# Designing a nanobody against a Sphingomonas PqqD family protein

This site on a PqqD family protein from Sphingomonas poses a problem of mixed chemistry. Its helices and loops set small nonpolar patches among both acidic and basic side chains, so a binder must cover the patches while accommodating the charges beside them. All structures and mutation effects here come from computation, not experiment.

Target sequence: MSDVRVRRAPDLITAPLDDGAMIMDIAGGNFLELNRTAARIWDLLDTPNTVSGLCALMLDRYDVTPELCAAQIEAWMADMREQKLIVVEQD

Starting nanobody: QVQLQESGGGLVQPGGSLRLSCAASGFTLSRATMGWFRQAPGKEREFVAASSWSGRSTNYADSVKGRFTISTDNAKNTVYLQMNSLNSGDTAVYYCAALVDRLDDDDEDDLKEYWGQGTQVTVSS

Predicted starting complex, target first:
């Protein structure tokens, strides 16, 4: 498992919703609705982090198994990278 | 109440295919991250596949990439695992799992983990 560090893409606006959040890409004119779980992970990326780091934060808050948490984080990152809402940090 | 019910397991010859189903009740798939895990006799449970909440992105264990495909049908509230080119190393009990967003009565955010009972897949001549 590669443990790359990611950050939110620049120039995005996050708006809270009752059941999640809305991410708006002003430059691209696009938006994506996040469900509650996805919005939680997005909030944790207030600072750049890795799969391991995000998983540790989720395990500290929730009573879930590490393997299912890691699977959730990995799937989340793959989706967000595909939609260009997060980027890999190069440092 | 939340339930996950797997089906579709069975006996299959090497090189064969099976499709597993996981019917979910008590939540909608859009509120969960869904995954498949498996446990062979005498081994620890291992990750097989997961689907993002949107269904757009998937992740697979290296041992099954290119052979297995996870998918969802939101209208049937069901997650599938299509398994092709099966070999003896795929023999295991396969479990469906979910991390589901729930609100407690105290307005506290909560994330709950659920597992199905498992379905046996046996690959043998």
């Amino acid at each position: 498992m590669s443990d790359v560090r990611v950050r939110r893409a620049p120039d995005l606006i996050t708006a809270p919703l009752d059941d999640g959040a809305m991410i708006m890409d002003i430059a691209g004119g696009n938006f994506l609705e996040l469900n509650r779980t996805a919005a939680r992970i997005w909030d944790l990326l207030d600072t750049p982090n890795t799969v391991s780091g995000l998983c540790a934060l989720m395990l500290d808050r929730y009573d879930v198994t590490p393997e299912l948490c890691a699977a959730q984080i990995e799937a989340w990152m793959a989706d967000m990278r595909e939609q260009k809402l997060i980027v890999v940090e190069q440092d | 109440q939340v339930q996950l019910q797997e089906s579709g397991g069975g006996l299959v010859q090497p090189g064969g295919s099976l499709r597993l189903s996981c019917a979910a009740s008590g939540f909608t798939l859009s509120r969960a991250t869904m995954g498949w895990f498996r446990q062979a006799p005498g081994k620890e449970r291992e990750f097989v596949a997961a689907s993002s909440w949107s269904g757009r992105s998937t992740n697979y264990a290296d041992s099954v990439k290119g052979r297995f495909t996870i998918s969802t049908d939101n209208a049937k509230n069901t997650v599938y695992l299509q398994m092709n080119s099966l070999n003896s190393g795929d023999t295991a009990v396969y479990y469906c799992a979910a991390l589901v967003d729930r609100l407690d009565d105290d307005d506290e955010d909560d994330l709950k983990e659920y597992w199905g009972q498992g379905t046996q897949v046996t690959v043998s001549s």

Numbering runs sequentially along each chain, not by an antibody scheme. Each variant is built on and compared with the reference, the best design up to that point, which is initially the starting nanobody.

## T33H+L99F+E113N

Judged against the reference, T33H+L99F+E113N confers greatly diminished predicted binding. In the reference, binder T33 hydrogen-bonds to target Q72, binder L99 rests against target V64, L68 and Q72, and binder E113 hydrogen-bonds to target T65. The variant cannot be placed reliably, so its own contacts are unknown. Two added rings and a shortened hydrogen-bond partner may disturb this shared patch.

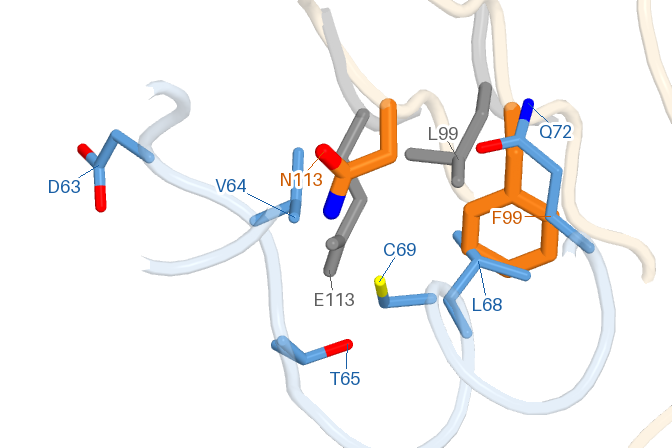
E113N and L99F laid onto the reference pose near target V64, T65, L68 and Q72, with old side chains gray, new ones orange and target residues blue. Here and below, any dashes link polar atoms that lie close in one sampled model; a bond that most other predictions lack is treated as absent in the text.

## L99P+L103I+E113V

For L99P+L103I+E113V, the computed verdict is a severely impaired binder. No dependable binding mode emerges. Valine cannot reproduce the side-chain hydrogen bonding of binder E113 to target T65, and proline may distort CDR3. The isoleucine also reshapes the contact between binder L103 and target R36.

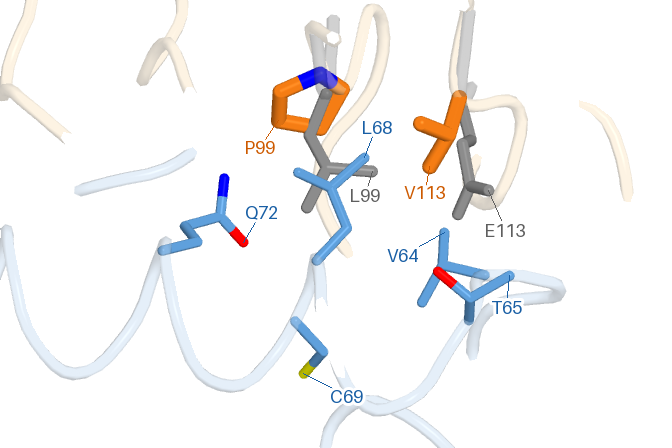
E113V and L99P overlaid on the reference pose beside target V64, T65 and L68.

## L111Y+E113I

L111Y+E113I leaves the nanobody a much weaker binder in the prediction. Binder L111 normally lies against target Y62, where tyrosine would need more room. Isoleucine at binder 113 offers nonpolar surface to target V64 and L68 but no polar group for T65. With the pose unresolved, either change could be responsible.

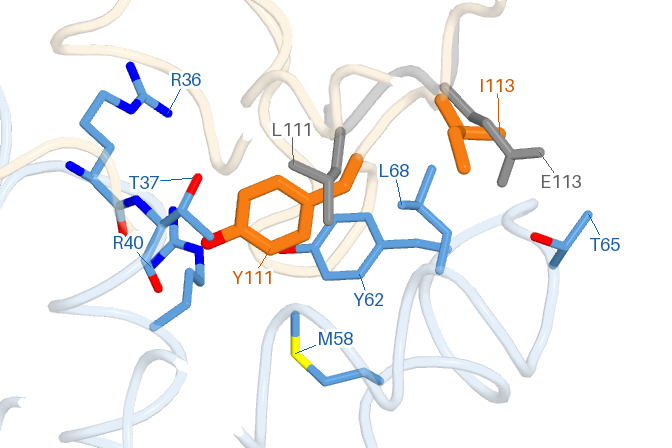
E113I and L111Y overlaid on the reference pose near target Y62, T65 and L68.

## W53L+L99M+L111R

Our model suggests that W53L+L99M+L111R strongly hinders recognition of the target. Binder W53, in CDR2, spans target L34, N35, A38 and W76. The variant shrinks that residue, makes binder 99 more flexible and puts a charge where binder L111 meets target Y62. Its placement is too uncertain to show which matters.

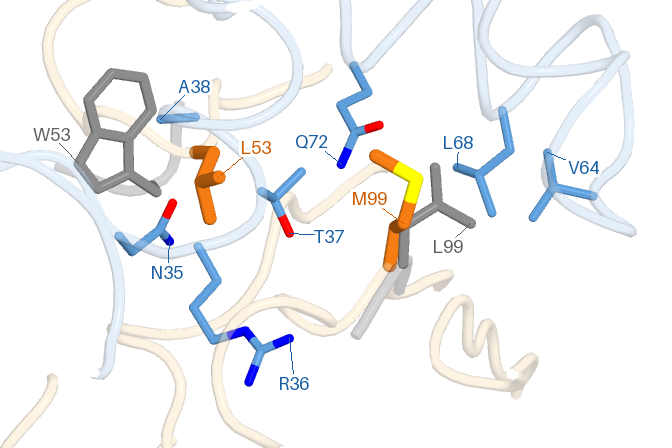
L99M and W53L overlaid on the reference pose near target N35, A38, V64 and L68.

## S52K+L99R+D101K

Against the target, S52K+L99R+D101K is predicted to perform far worse than the reference, and it has no well-defined pose. Binder D101 sits against target R36 and hydrogen-bonds to the T37 backbone, so lysine there plausibly meets repulsion. Long cations also replace binder S52, beside target A75, and binder L99, beside target V64 and L68.

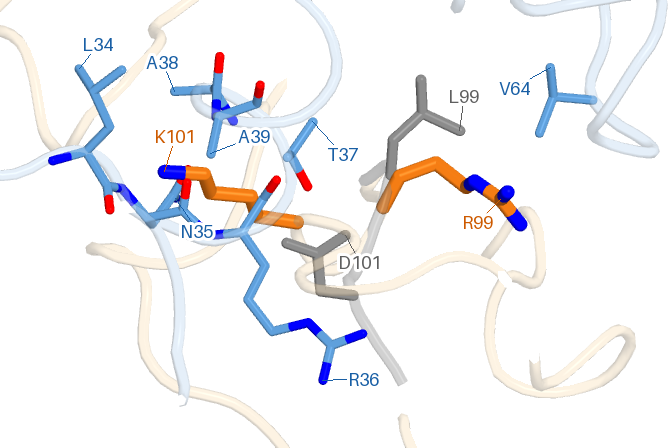
L99R and D101K overlaid on the reference pose near target R36, T37 and V64.

## S57K+L99S+E113Y

With S57K+L99S+E113Y engineered in, the target is expected to find the nanobody a far looser partner. Binder S57 fits against target A78 and D79, hydrogen-bonding to the D79 backbone, and lysine may be too long for that spot. The CDR3 mutations alter both side chains lying along target V64 and L68. Without a trustworthy pose, these remain possible causes only.

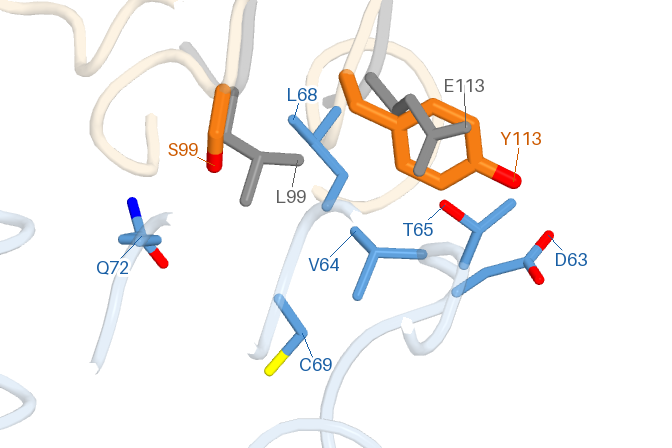
E113Y and L99S overlaid on the reference pose beside target V64, T65 and L68.

## S51N+L111I

Compared with the reference, S51N+L111I confers diminished predicted binding. Binder S51 only grazes target A75, and isoleucine keeps the nonpolar character of binder L111 next to target Y62. Even so, the variant cannot be positioned with confidence. Shape may matter here, but the contacts do not explain the loss.

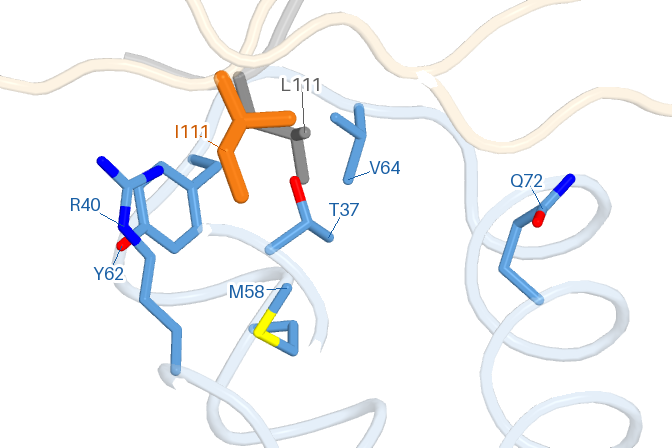
L111I with target T37, Y62 and V64.

## L99A+R102Y+E113V

The modelled verdict on L99A+R102Y+E113V is a badly impaired binder, with no settled pose. Binder R102 has no persistent contact to lose. Alanine trims binder 99 beside target L68, while valine again removes the carboxylate of binder E113 from target T65, a plausible contributor to the drop.

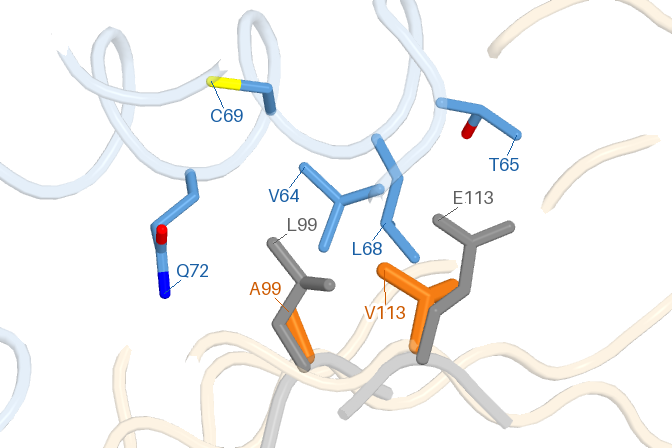
E113V and L99A overlaid on the reference pose near target T65, L68 and Q72.

## R31T+W53H

R31T+W53H leaves the nanobody a stronger predicted binder and becomes the reference. Binder 31, in CDR1, gives up its salt bridge to target D19. Binder H53 only brushes target N35, whereas tryptophan also reached target L34, A38 and W76. These lost contacts do not explain the gain. The smaller side chains may let the nanobody settle differently, but neither mutation is tested alone.

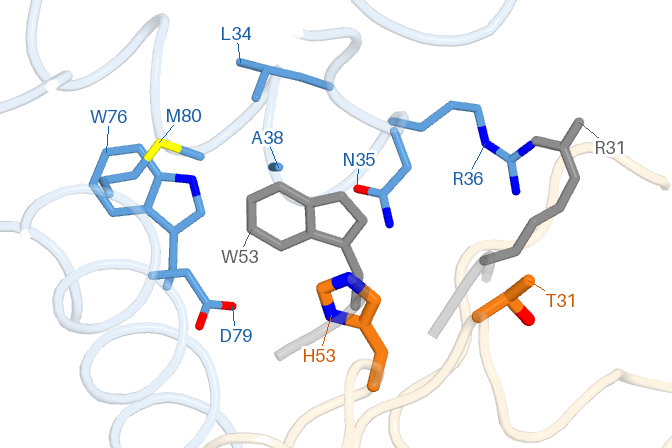
W53H and R31T, with target L34, N35, A38 and W76 drawn.

## T33S+D109W+E113M

Our model suggests that T33S+D109W+E113M greatly hinders recognition. Tryptophan cannot keep the salt bridge from binder D109 to target R40, and methionine is a poor substitute for binder E113 as a hydrogen-bond partner of target T65. Serine removes a methyl group from binder 33, near target Q72. The pose is unreliable, so blaming the lost acids is an inference.

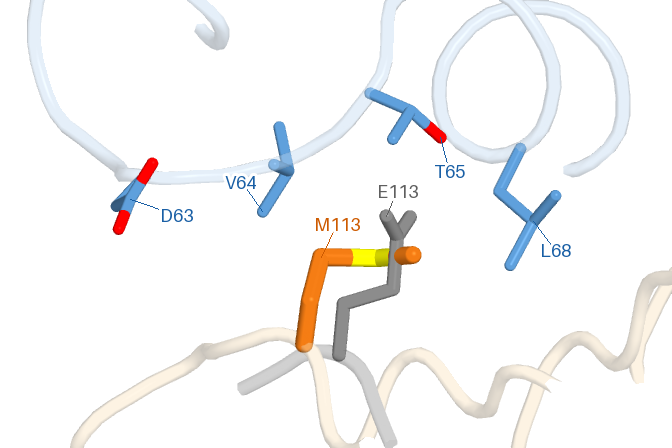
E113M beside target D63, V64, T65 and L68.

## S52A+T58I+E108D

S52A+T58I+E108D performs better than the reference in the calculation, and all three mutations are carried forward. Binder A52 nestles against target A71, whereas serine only skimmed target A75. Binder I58, like the threonine before it, stays clear of the target, and binder D108 gains a faint contact with target R61.

Elsewhere, binder H53 and R56 now meet target A75, R56 hydrogen-bonds to the backbone of target A78, and binder D101 loses its contact with target R36. The gain plausibly reflects CDR2 seating more closely on this alanine-rich helix.

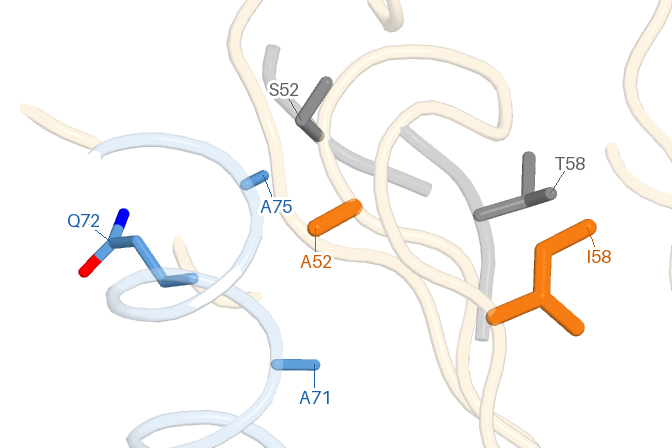
S52A and T58I, with target A71, Q72 and A75 drawn.

## S54G+L99D+V100I

If S54G+L99D+V100I is engineered into the nanobody, the target is predicted to find it a tighter partner, and this variant becomes the reference. Binder D99 keeps leucine's contacts with target V64 and L68 but not Q72. Binder 54 and 100 make no lasting contact before or after.

Binder L111 gains target V64, while binder D110 loses a salt bridge to target R40 and binder E113 no longer rests on target L68. An acid beside nonpolar residues is no obvious advantage, so the benefit may come from altered loop conformations. Position 99 evidently need not be hydrophobic.

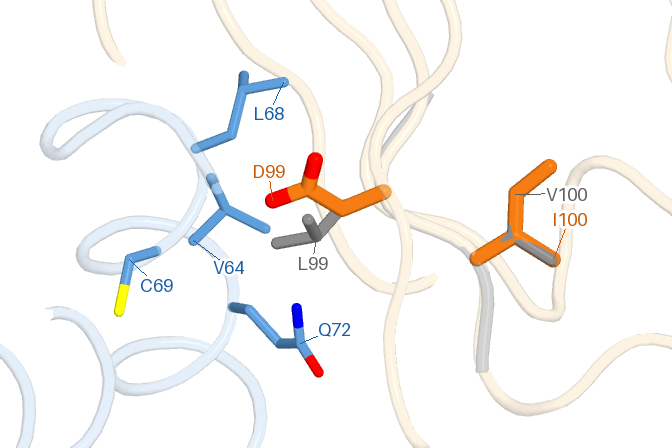
L99D and V100I, with target V64, L68 and Q72 drawn.

## A52K+D101Y+R102G

Judged against the reference, A52K+D101Y+R102G confers sharply diminished predicted binding and yields no credible pose. Lysine may crowd the contact between binder A52 and target A71. Binder D101 now touches target N35 and hydrogen-bonds to both the backbone and side chain of T37, an arrangement tyrosine is unlikely to copy. Glycine at binder 102 removes no regular contact but could loosen CDR3.

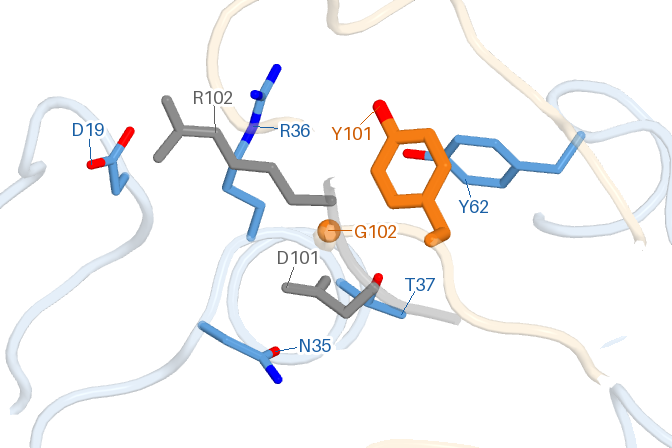
D101Y and R102G overlaid on the reference pose near target N35, R36 and T37.

## G35L+S57T+D101T

For G35L+S57T+D101T, the predicted verdict is a heavily impaired binder, again of uncertain placement. Leucine adds bulk where binder G35 just reaches target L68. Binder S57 now hydrogen-bonds to target E74 and the A71 backbone, where even an extra methyl group might interfere. Threonine at binder 101 stays polar but removes the carboxylate facing target T37.

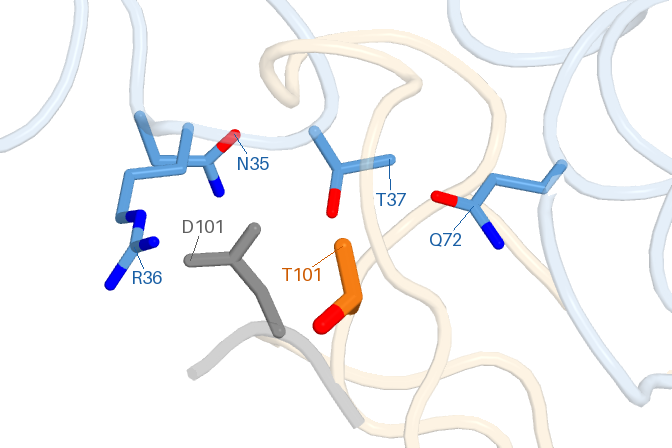
D101T overlaid on the reference pose beside target N35, R36 and T37.

## H53D+R56Q+D101F

H53D+R56Q+D101F leaves the nanobody a weaker binder in the model. Binder H53 lies against target A75 and W76 and hydrogen-bonds to D79, whereas aspartate brings a like charge close to D79. Binder R56 forms salt bridges with target D79 and E82, whereas glutamine makes no sustained contact. Binder F101 touches target R36, T37, R40 and Y62 but forfeits the T37 hydrogen bonds.

Binder F37 gains target E67, while binder A52 loses target A71 and binder S57 loses target E74. The added nonpolar contact apparently cannot offset the poorer charge matching and lost hydrogen bonds.

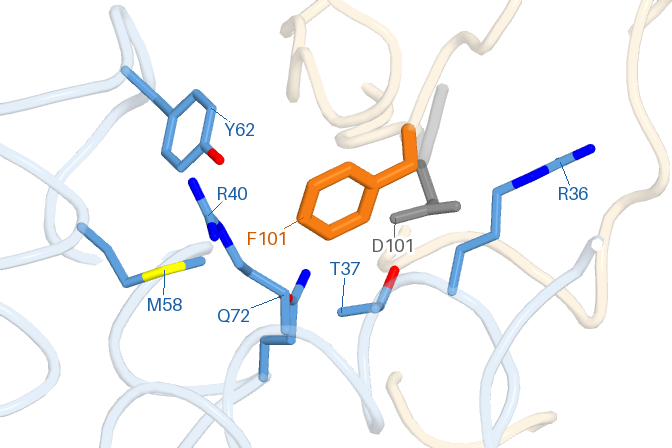
D101F near target R36, T37, R40 and Y62, with the reference binder laid onto the variant's pose.

## D101E+D110E+E113H

Our model suggests that D101E+D110E+E113H severely hinders recognition, leaving no reliable pose. Binder D110 forms salt bridges with target R36 and R61 and hydrogen-bonds to target Y62, while binder D101 holds target T37. Glutamate preserves both charges but lengthens their reach, which may spoil the geometry. Histidine also displaces binder E113 from target T65, so length alone cannot be blamed.

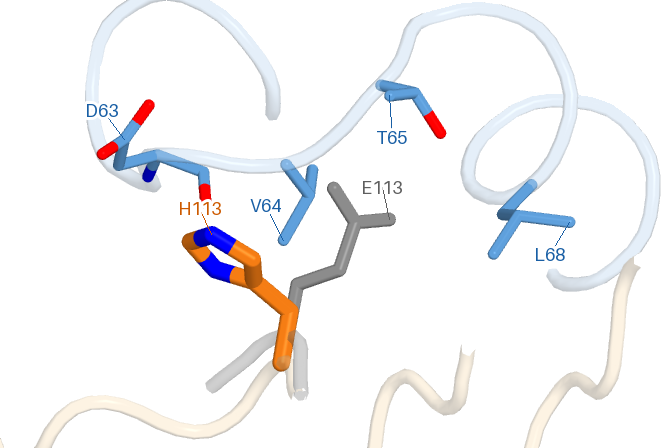
E113H overlaid on the reference pose beside target D63, V64 and T65.

## What the predictions favor

The best design overall carries R31T+S52A+W53H+S54G+T58I+L99D+V100I+E108D. It is predicted to bind far better than the starting nanobody, and its interface is modelled with confidence.

Final nanobody: QVQLQESGGGLVQPGGSLRLSCAASGFTLSTATMGWFRQAPGKEREFVAASAHGGRSINYADSVKGRFTISTDNAKNTVYLQMNSLNSGDTAVYYCAADIDRLDDDDDDDLKEYWGQGTQVTVSS

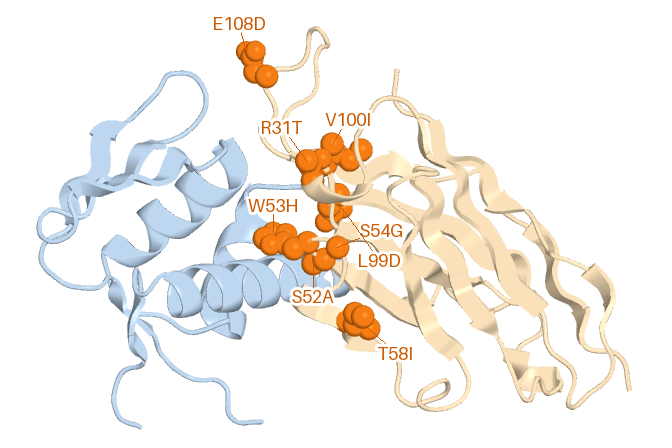
The whole final complex, with the target pale blue, the binder pale orange and the side chains that differ from the start as orange spheres.

In CDR3, the predictions favor acids matched to polar partners: binder D101 at target T37, binder D110 at target R36, R61 and Y62, and binder E113 at target T65. Every variant replacing one of these fares worse, though always with other mutations present. Binder L111 supplies nonpolar contact to target Y62 and V64, and aspartate is accepted at binder 99, beside target V64 and L68.

In CDR2, they favor small side chains, binder A52 and S57, against the helix around target A71. Binder S57 and N59 hydrogen-bond to target E74, while binder H53 and R56 offer a hydrogen bond and a positive charge to the acidic patch of target D79 and E82. Binder T33 and framework residues F37, F47 and W115 complete the cover over target T65, E67, L68 and Q72.

The predictions argue against long cations at binder 52 and 57, an acid facing target D79, and exchanging the CDR3 hydrogen bonds for bulk. Because all mutations come in groups, these preferences are inferences from combinations.